Researcher: Which surface of the target does the binder cover?

Modeller: A largely hydrophobic patch of helices and loops in the C-terminal part of an SCP-2 sterol transfer family protein from Pseudoruegeria. Plausible as they may be, all the structures and binding effects here are computed, not measured.

Researcher: The target sequence is MSEFIEKVVNGFNKNLGGKEIDASFKFVFPEGTVLVDQSGAREEDGPADCTLTMKSETFIGLIKGEVNPAKAFMLGKIKISGNVMQARKLGELLG

The starting minibinder, our first parent, is SFLPRKQRLAFFFLLAIAAMKQDPGVSAKEAVEFLGNQIESEEDLEIIEEELKENEEYIPKEIHEKFKKEFEKFKKEFKKRNQ

In silico complex, binder last:
Amino acid sequence: MSEFIEKVVNGFNKNLGGKEIDASFKFVFPEGTVLVDQSGAREEDGPADCTLTMKSETFIGLIKGEVNPAKAFMLGKIKISGNVMQARKLGELLG
Amino acid sequence: SFLPRKQRLAFFFLLAIAAMKQDPGVSAKEAVEFLGNQIESEEDLEIIEEELKENEEYIPKEIHEKFKKEFEKFKKEFKKRNQ
């Protein structure tokens, strides 16, 4: 597990903090894949309700507030697949 | 927390726009309602207005116009409920 993936997994698990989510999310990076569901976050590849694909640098920029999400998506820096509107609990996962 | 509130709302704005762009079955009303579940204050409304303005040149015109019209309806209802 890369240092980047470890930080992402730990960050998601801190944000979930015993909260329930009713959907699964997959974040795909060149360094590895993070799967998040009601069991928590872990490095794993598998089916998910919503899949987000981006470079680690893009994710870091999103976290720091230096990258605008909609602009990044429209410029092709973020690829999104699956049913994003089923992800009602994504806000709790992100903060 | 991964994201400050402004960036989290910007992310939900992305999800709403992406849903409309990628799925013709998603209406602007549905996308605005999805985003609206994250809005708790008039400051949050201003954040979304800023996202609409800052991203106008990147979002397909039809999607932007439809979302903006529905968001204006949501704003009026939100302000009425919170008077």

Each round changes the parent, the best design so far. In the first, binder F11, in helix 1, rests against target L52, P69, L90 and L94. Does F11L hurt or help binding?

Modeller: It is predicted to hurt, so the parent stays. Leucine keeps P69 and L90 but loses L52 and L94, probably because it has less reach than the ring.

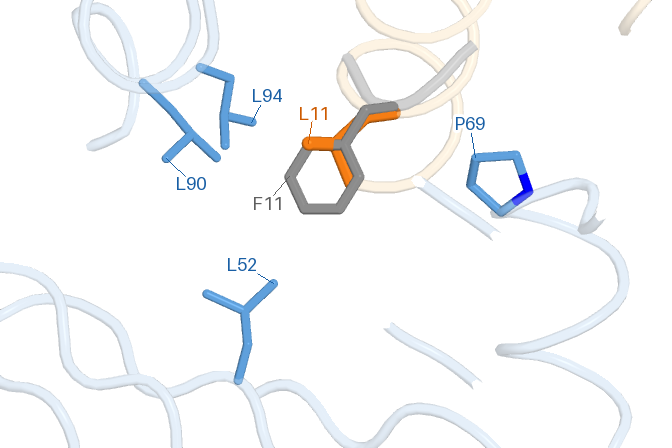
F11L near target L52, P69, L90 and L94, with the old side chain gray, the new one orange and target residues blue. Each close-up shows one of several predicted models, with close polar atoms joined by dashes; the discussion ignores those that don't recur across predictions.

Researcher: Next come S1K and L14E. S1, at the binder's tip, touches target G95, while L14 in helix 1 nestles among target P69, A70, F73 and I80. Is binding impaired?

Modeller: Yes, severely, in the prediction, and no reliable pose emerges. Burying a carboxylate among hydrophobic residues is the likelier cause, though the changes aren't separated.

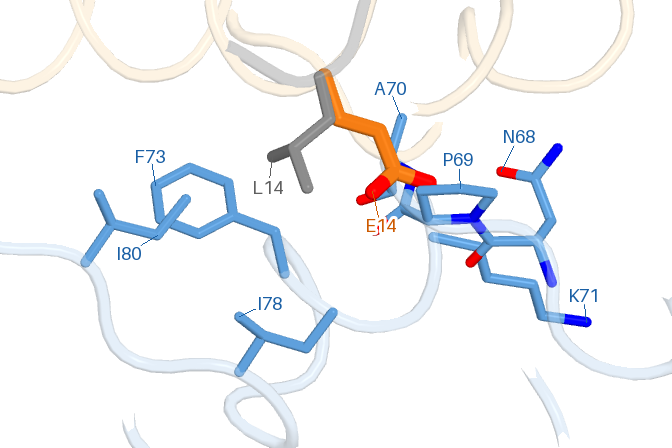
L14E, laid onto the earlier pose, near target P69, A70, F73 and I80.

Researcher: In helix 1, L15 touches target V84 and L90, and K21 touches target F73 and M74. With L15E and K21Y, is binding increased, decreased or unchanged?

Modeller: Predicted binding increases, making this the parent. E15 keeps leucine's partners, reaches target K89 and hydrogen-bonds to the backbone of L90 and G91. Y21 retains F73 and M74, which plausibly suit a ring better than a charged chain. Either change could be responsible.

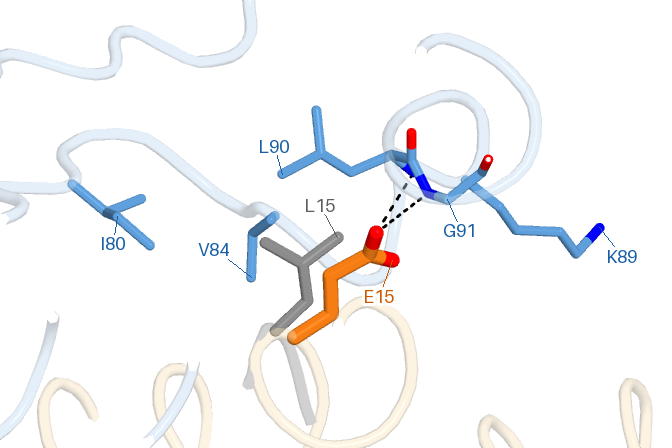
L15E beside target V84, K89, L90 and G91.

Researcher: A10 in helix 1 meets target P69, and V26, in the following loop, grazes target M85. Do A10S and V26K hurt or help?

Modeller: They are expected to hurt badly and are dropped. Both keep their contacts, although binder Q22, Y58 and P60 lose touch with target F73, K71 and M74 respectively. Polar groups may suit these hydrophobic neighbors poorly, but the contacts give no clear explanation.

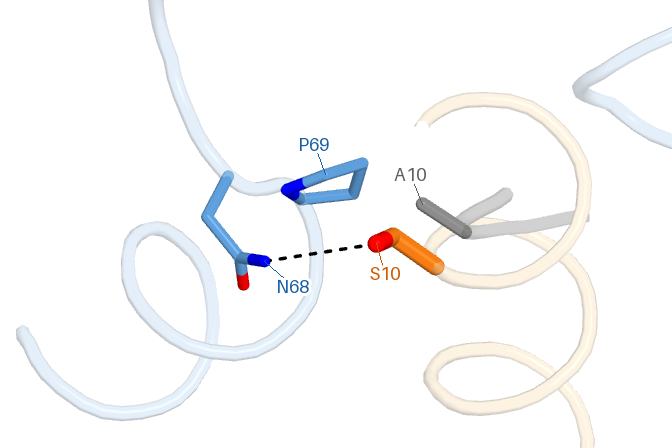
A10S beside target N68 and P69.

Researcher: L14R is paired with Y58E. L14 occupies its hydrophobic site by target F73, and Y58 in helix 3 lies against target K71, M74 and L75. Is binding impaired?

Modeller: Yes, heavily, by prediction, with no dependable pose. Both changes put charge against nonpolar surface, so either might be enough.

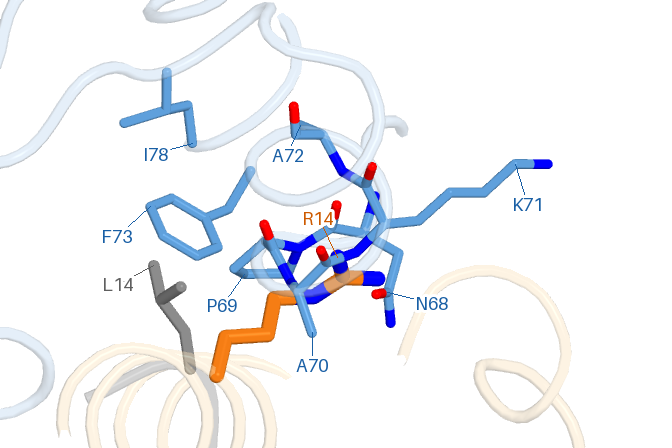
L14R, laid onto the earlier pose, near target P69, A70 and F73.

Researcher: In helix 1, A16 only brushes target M85, while A19 sits against it. How would you classify binding with A16L and A19L?

Modeller: Sharply decreased, as modelled. The binder has no convincing placement, perhaps because one or both leucines need more room than the helix has here.

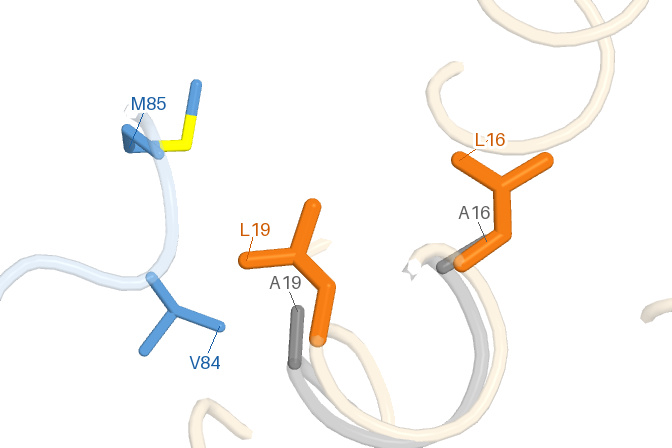
A16L and A19L near target V84 and M85.

Researcher: Now F11L comes with Q22L. In this parent, F11 touches target L62, P69, L90, G91 and L94. Q22 in helix 1 touches target F73 and hydrogen-bonds to the I80 backbone. Do they hurt or help?

Modeller: They help in the prediction, and both are carried forward. L11 keeps P69, G91 and L94, while L22 trades the hydrogen bond for hydrophobic contact with I80 and still meets F73. Since F11L alone hurt earlier, Q22L plausibly drives the gain, but that was a different parent.

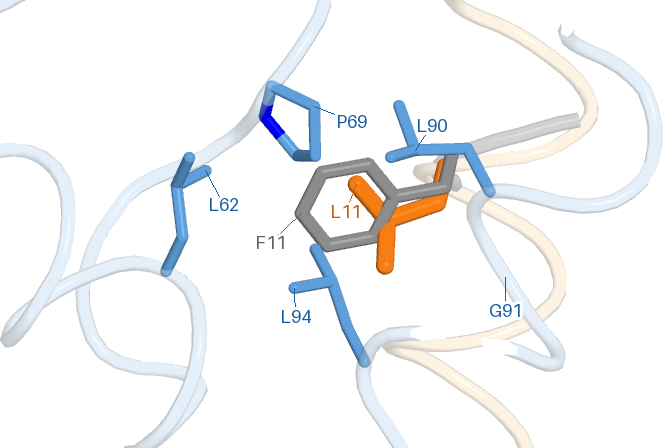
F11L near target L62, P69, L90, G91 and L94.

Researcher: F12 in helix 1 lies against target G91 and E92. Does F12L impair binding?

Modeller: Not at all; predicted binding is enhanced, and this becomes the parent. L12 contacts target K89 instead. A smaller side chain may fit this polar edge more comfortably, though the contacts alone don't establish why.

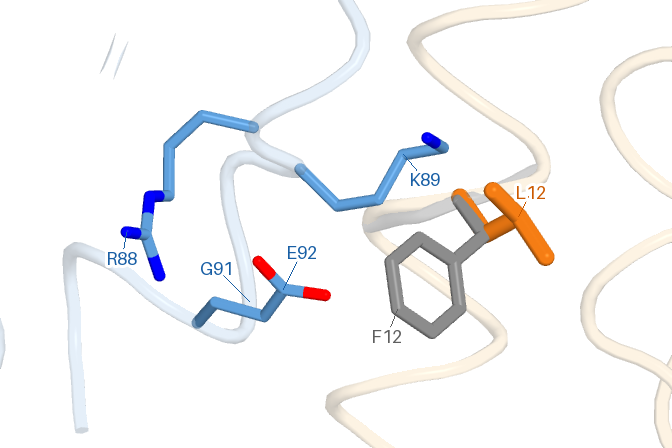
F12L near target K89, G91 and E92.

Researcher: At the binder's tip, S1 skims target G95, and F2 makes a backbone hydrogen bond with it. Where do S1Q and F2N leave binding?

Modeller: Essentially unchanged in the model, so the parent stays. Both new residues only graze G95, suggesting that neither the ring nor that hydrogen bond contributes much.

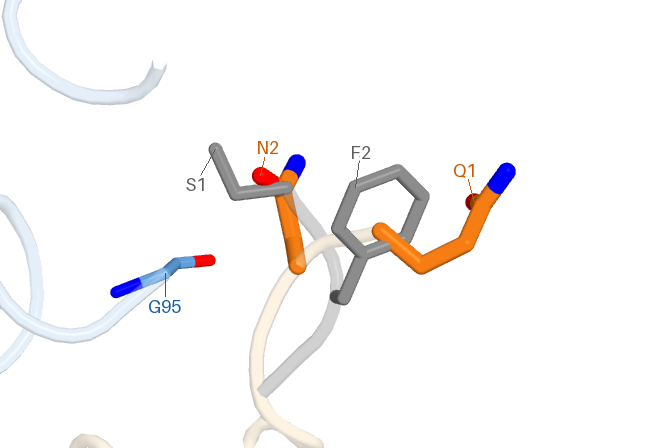
S1Q and F2N near target G95, with the old binder laid onto the new pose.

Researcher: Does F2M alone, at that same backbone link to target G95, hurt or help?

Modeller: Neither, by prediction, and it isn't kept. Methionine also makes only glancing contact with G95, consistent with a tolerant loop end.

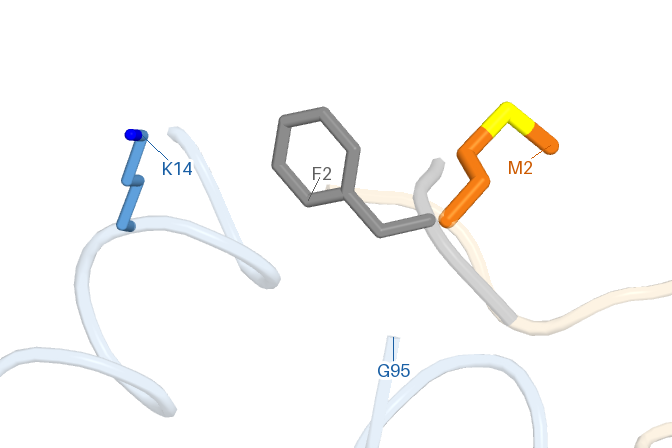
F2M with target K14 and G95.

Researcher: L22 rests on target F73 and I80, and E51 in helix 3 hydrogen-bonds to target N68. Is binding impaired by L22W with E51S?

Modeller: Yes, the predicted loss is large, and the pose becomes uncertain. Tryptophan may be too bulky and serine too short to reach N68; this round can't tell those apart.

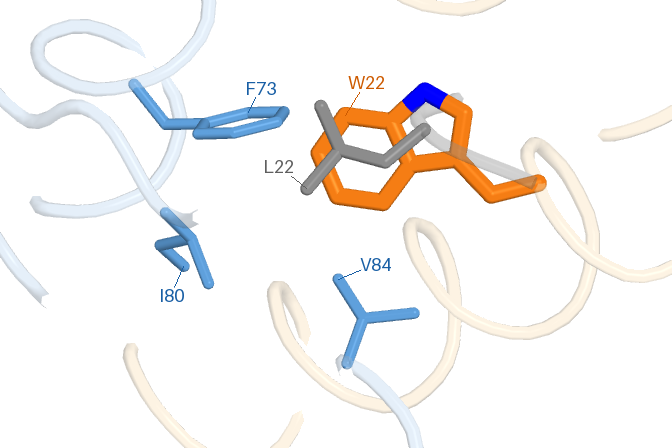
L22W near target F73, I80 and V84.

Researcher: N55 in helix 3 hydrogen-bonds to target N68 and the K71 backbone. How do you classify the effect of N55K?

Modeller: Computed binding is greatly decreased, with no trustworthy pose. Asparagine's short amide can both donate and accept hydrogen bonds. Lysine only donates, and would bring positive charge near target K71, so it probably can't fill that role.

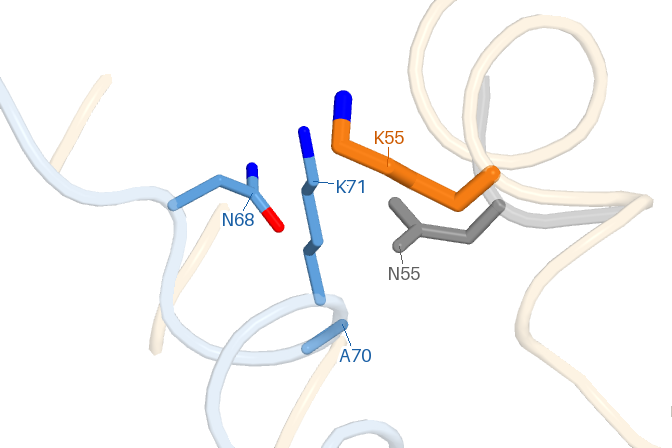
N55K near target N68, A70 and K71.

Researcher: A18 in helix 1 touches target F73. Does A18L hurt or help?

Modeller: It is predicted to hurt a great deal, leaving no settled pose. Leucine is hydrophobic too, so size is the likely problem: alanine seems to let the helix lie close to F73.

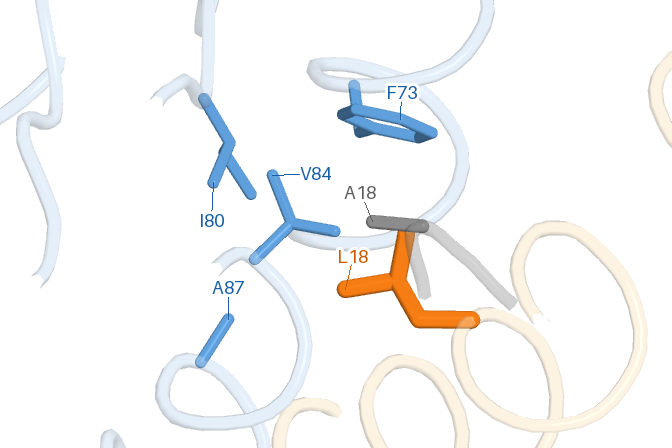
A18L near target F73, I80 and V84.

Researcher: Q7 in helix 1 hydrogen-bonds to the backbone of target L62 and V67 and touches G65 and P69. Y21 covers target F73 and M74. Do Q7E and Y21L impair binding?

Modeller: Yes, strongly, in the model. E7 retains only G65, and L21 only M74. Glutamate can't donate hydrogen bonds to backbone carbonyls as glutamine can, and leucine offers less surface than tyrosine, so both may contribute.

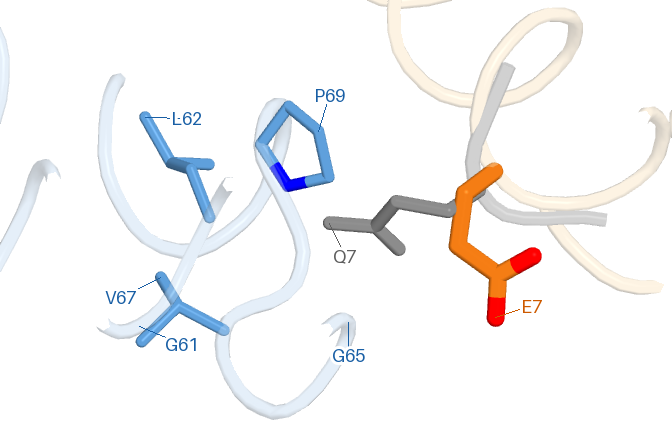
Q7E near target L62, G65, V67 and P69.

Researcher: L3, in the binder's opening loop, touches target I63, G91, L94 and G95, with a backbone hydrogen bond to G95. Is binding increased, decreased or unchanged by L3M?

Modeller: About unchanged, as predicted, so leucine stays. Methionine keeps I63, L94 and the hydrogen bond, which apparently suffices.

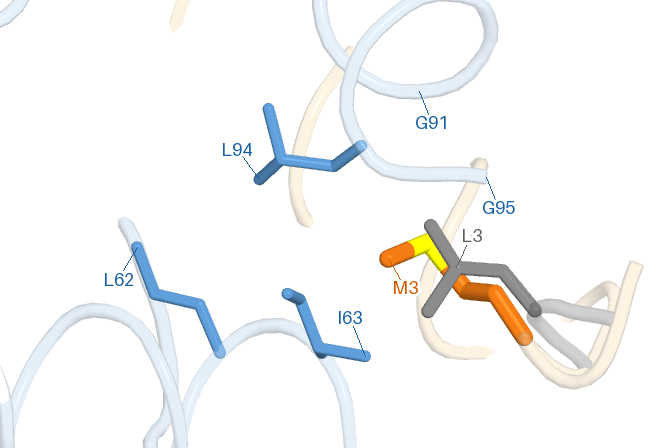
L3M near target I63, G91, L94 and G95.

Researcher: Does Q7G, at the glutamine that bonds to the backbone of target L62 and V67, hurt or help?

Modeller: The prediction is that it hurts severely. G7 makes no lasting target contact, and binder L3 loses L94 and its hydrogen bond to G95. Glutamine likely anchors this end of the helix, which glycine may also loosen.

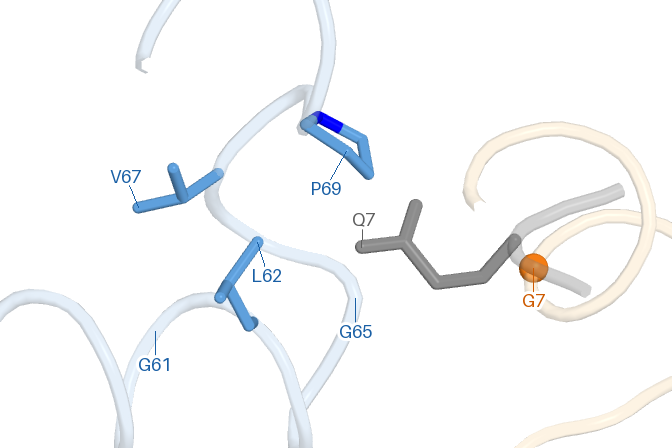
Q7G near target L62, G65, V67 and P69.

Researcher: Y21 and L22 share target F73, with Y21 also on M74 and L22 on I80. Is binding impaired by Y21E and L22E?

Modeller: Yes, modelled binding falls steeply, and no credible pose remains. Adjacent carboxylates would probably be costly to strip of water against this hydrophobic patch.

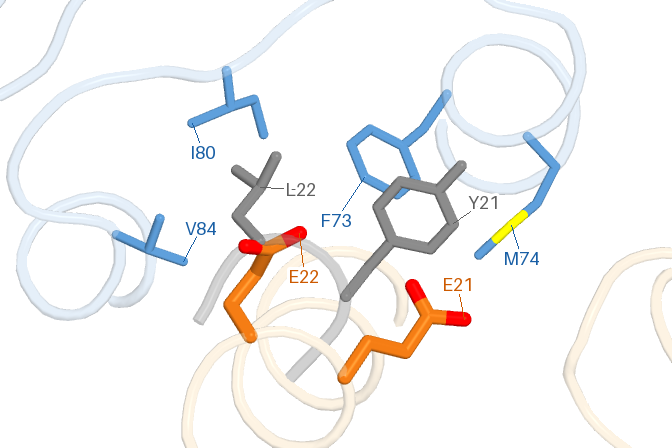
Y21E and L22E near target F73, M74 and I80.

Researcher: How would you classify L14Y, at the leucine enclosed by target P69, A70, F73 and I80?

Modeller: Expected binding is much decreased, and the binder can't be placed reliably. With this change isolated, charge isn't the only hazard here. The site seems to need something both nonpolar and compact.

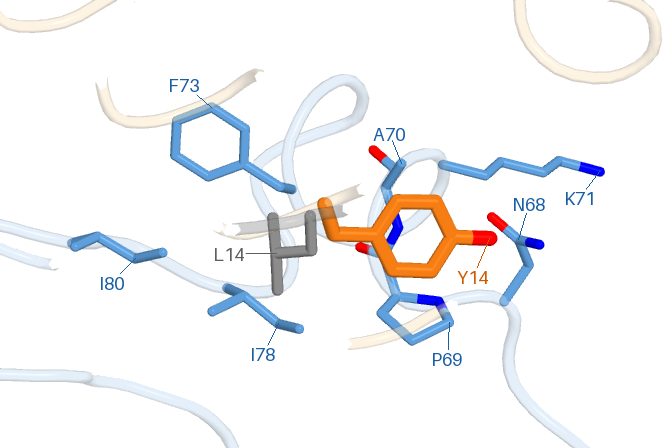
L14Y, laid onto the earlier pose, near target P69, A70, F73 and I80.

Researcher: Q7 bonds to the backbone of target L62 and V67, and Y21 lies on target F73 and M74. Do Q7G and Y21E together hurt or help?

Modeller: They are predicted to hurt greatly. G7 again has no stable contact, and E21 keeps F73 but loses M74. Q7G was very damaging alone, so Y21E's share is unclear.

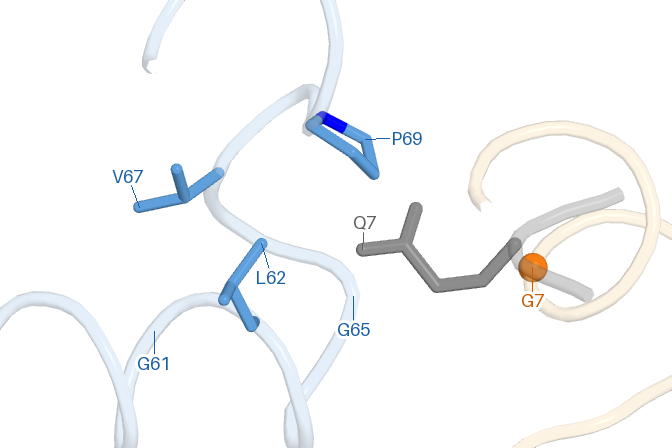
Q7G shown with target L62, G65, V67 and P69.

Researcher: Which design comes out best overall?

Modeller: The parent from round eight, carrying F11L, F12L, L15E, K21Y and Q22L. It is predicted to bind far better than the start, with a confidently modelled interface. Its sequence is SFLPRKQRLALLFLEAIAAMYLDPGVSAKEAVEFLGNQIESEEDLEIIEEELKENEEYIPKEIHEKFKKEFEKFKKEFKKRNQ

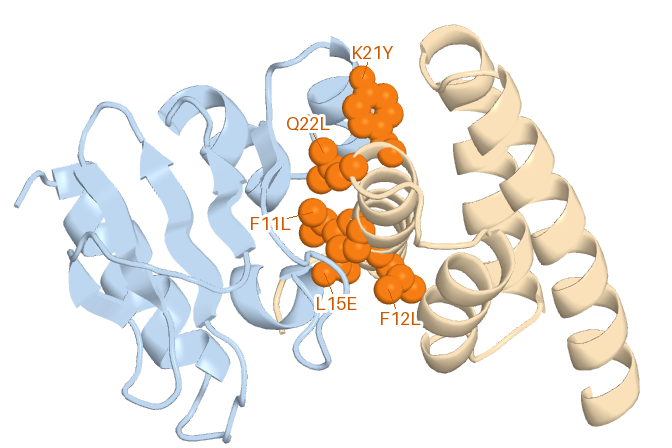
The final complex, with the target pale blue, the binder pale orange and the changed side chains as orange spheres.

Researcher: So what does this target want from a binder?

Modeller: The predictions favor a closely fitted hydrophobic helix with polar anchors around it. Binder L14 sits among target P69, A70, F73 and I80, and A18 stays small against F73. Leucine is preferred to phenylalanine at binder position 12, while at 11 it appears only in a successful pair. Y21 and L22 cover target F73, M74 and I80, though each arrived with another change.

The clearest polar anchors are binder Q7, bonding to the backbone of target L62 and V67, and N55, bonding to target N68 and the K71 backbone. Binder E15, reaching the target's L90 backbone, also belongs to an improving pair. The binder's first three positions tolerate the changes in rounds nine, ten and fifteen.

The predictions argue against extra bulk at binder positions 14 and 18 and against replacing either amide anchor. Less certainly, because those changes came in pairs, they also disfavor bulk at 16, 19 and 22, and charge at 14, 21, 22 and 58, which face the target's hydrophobic patch.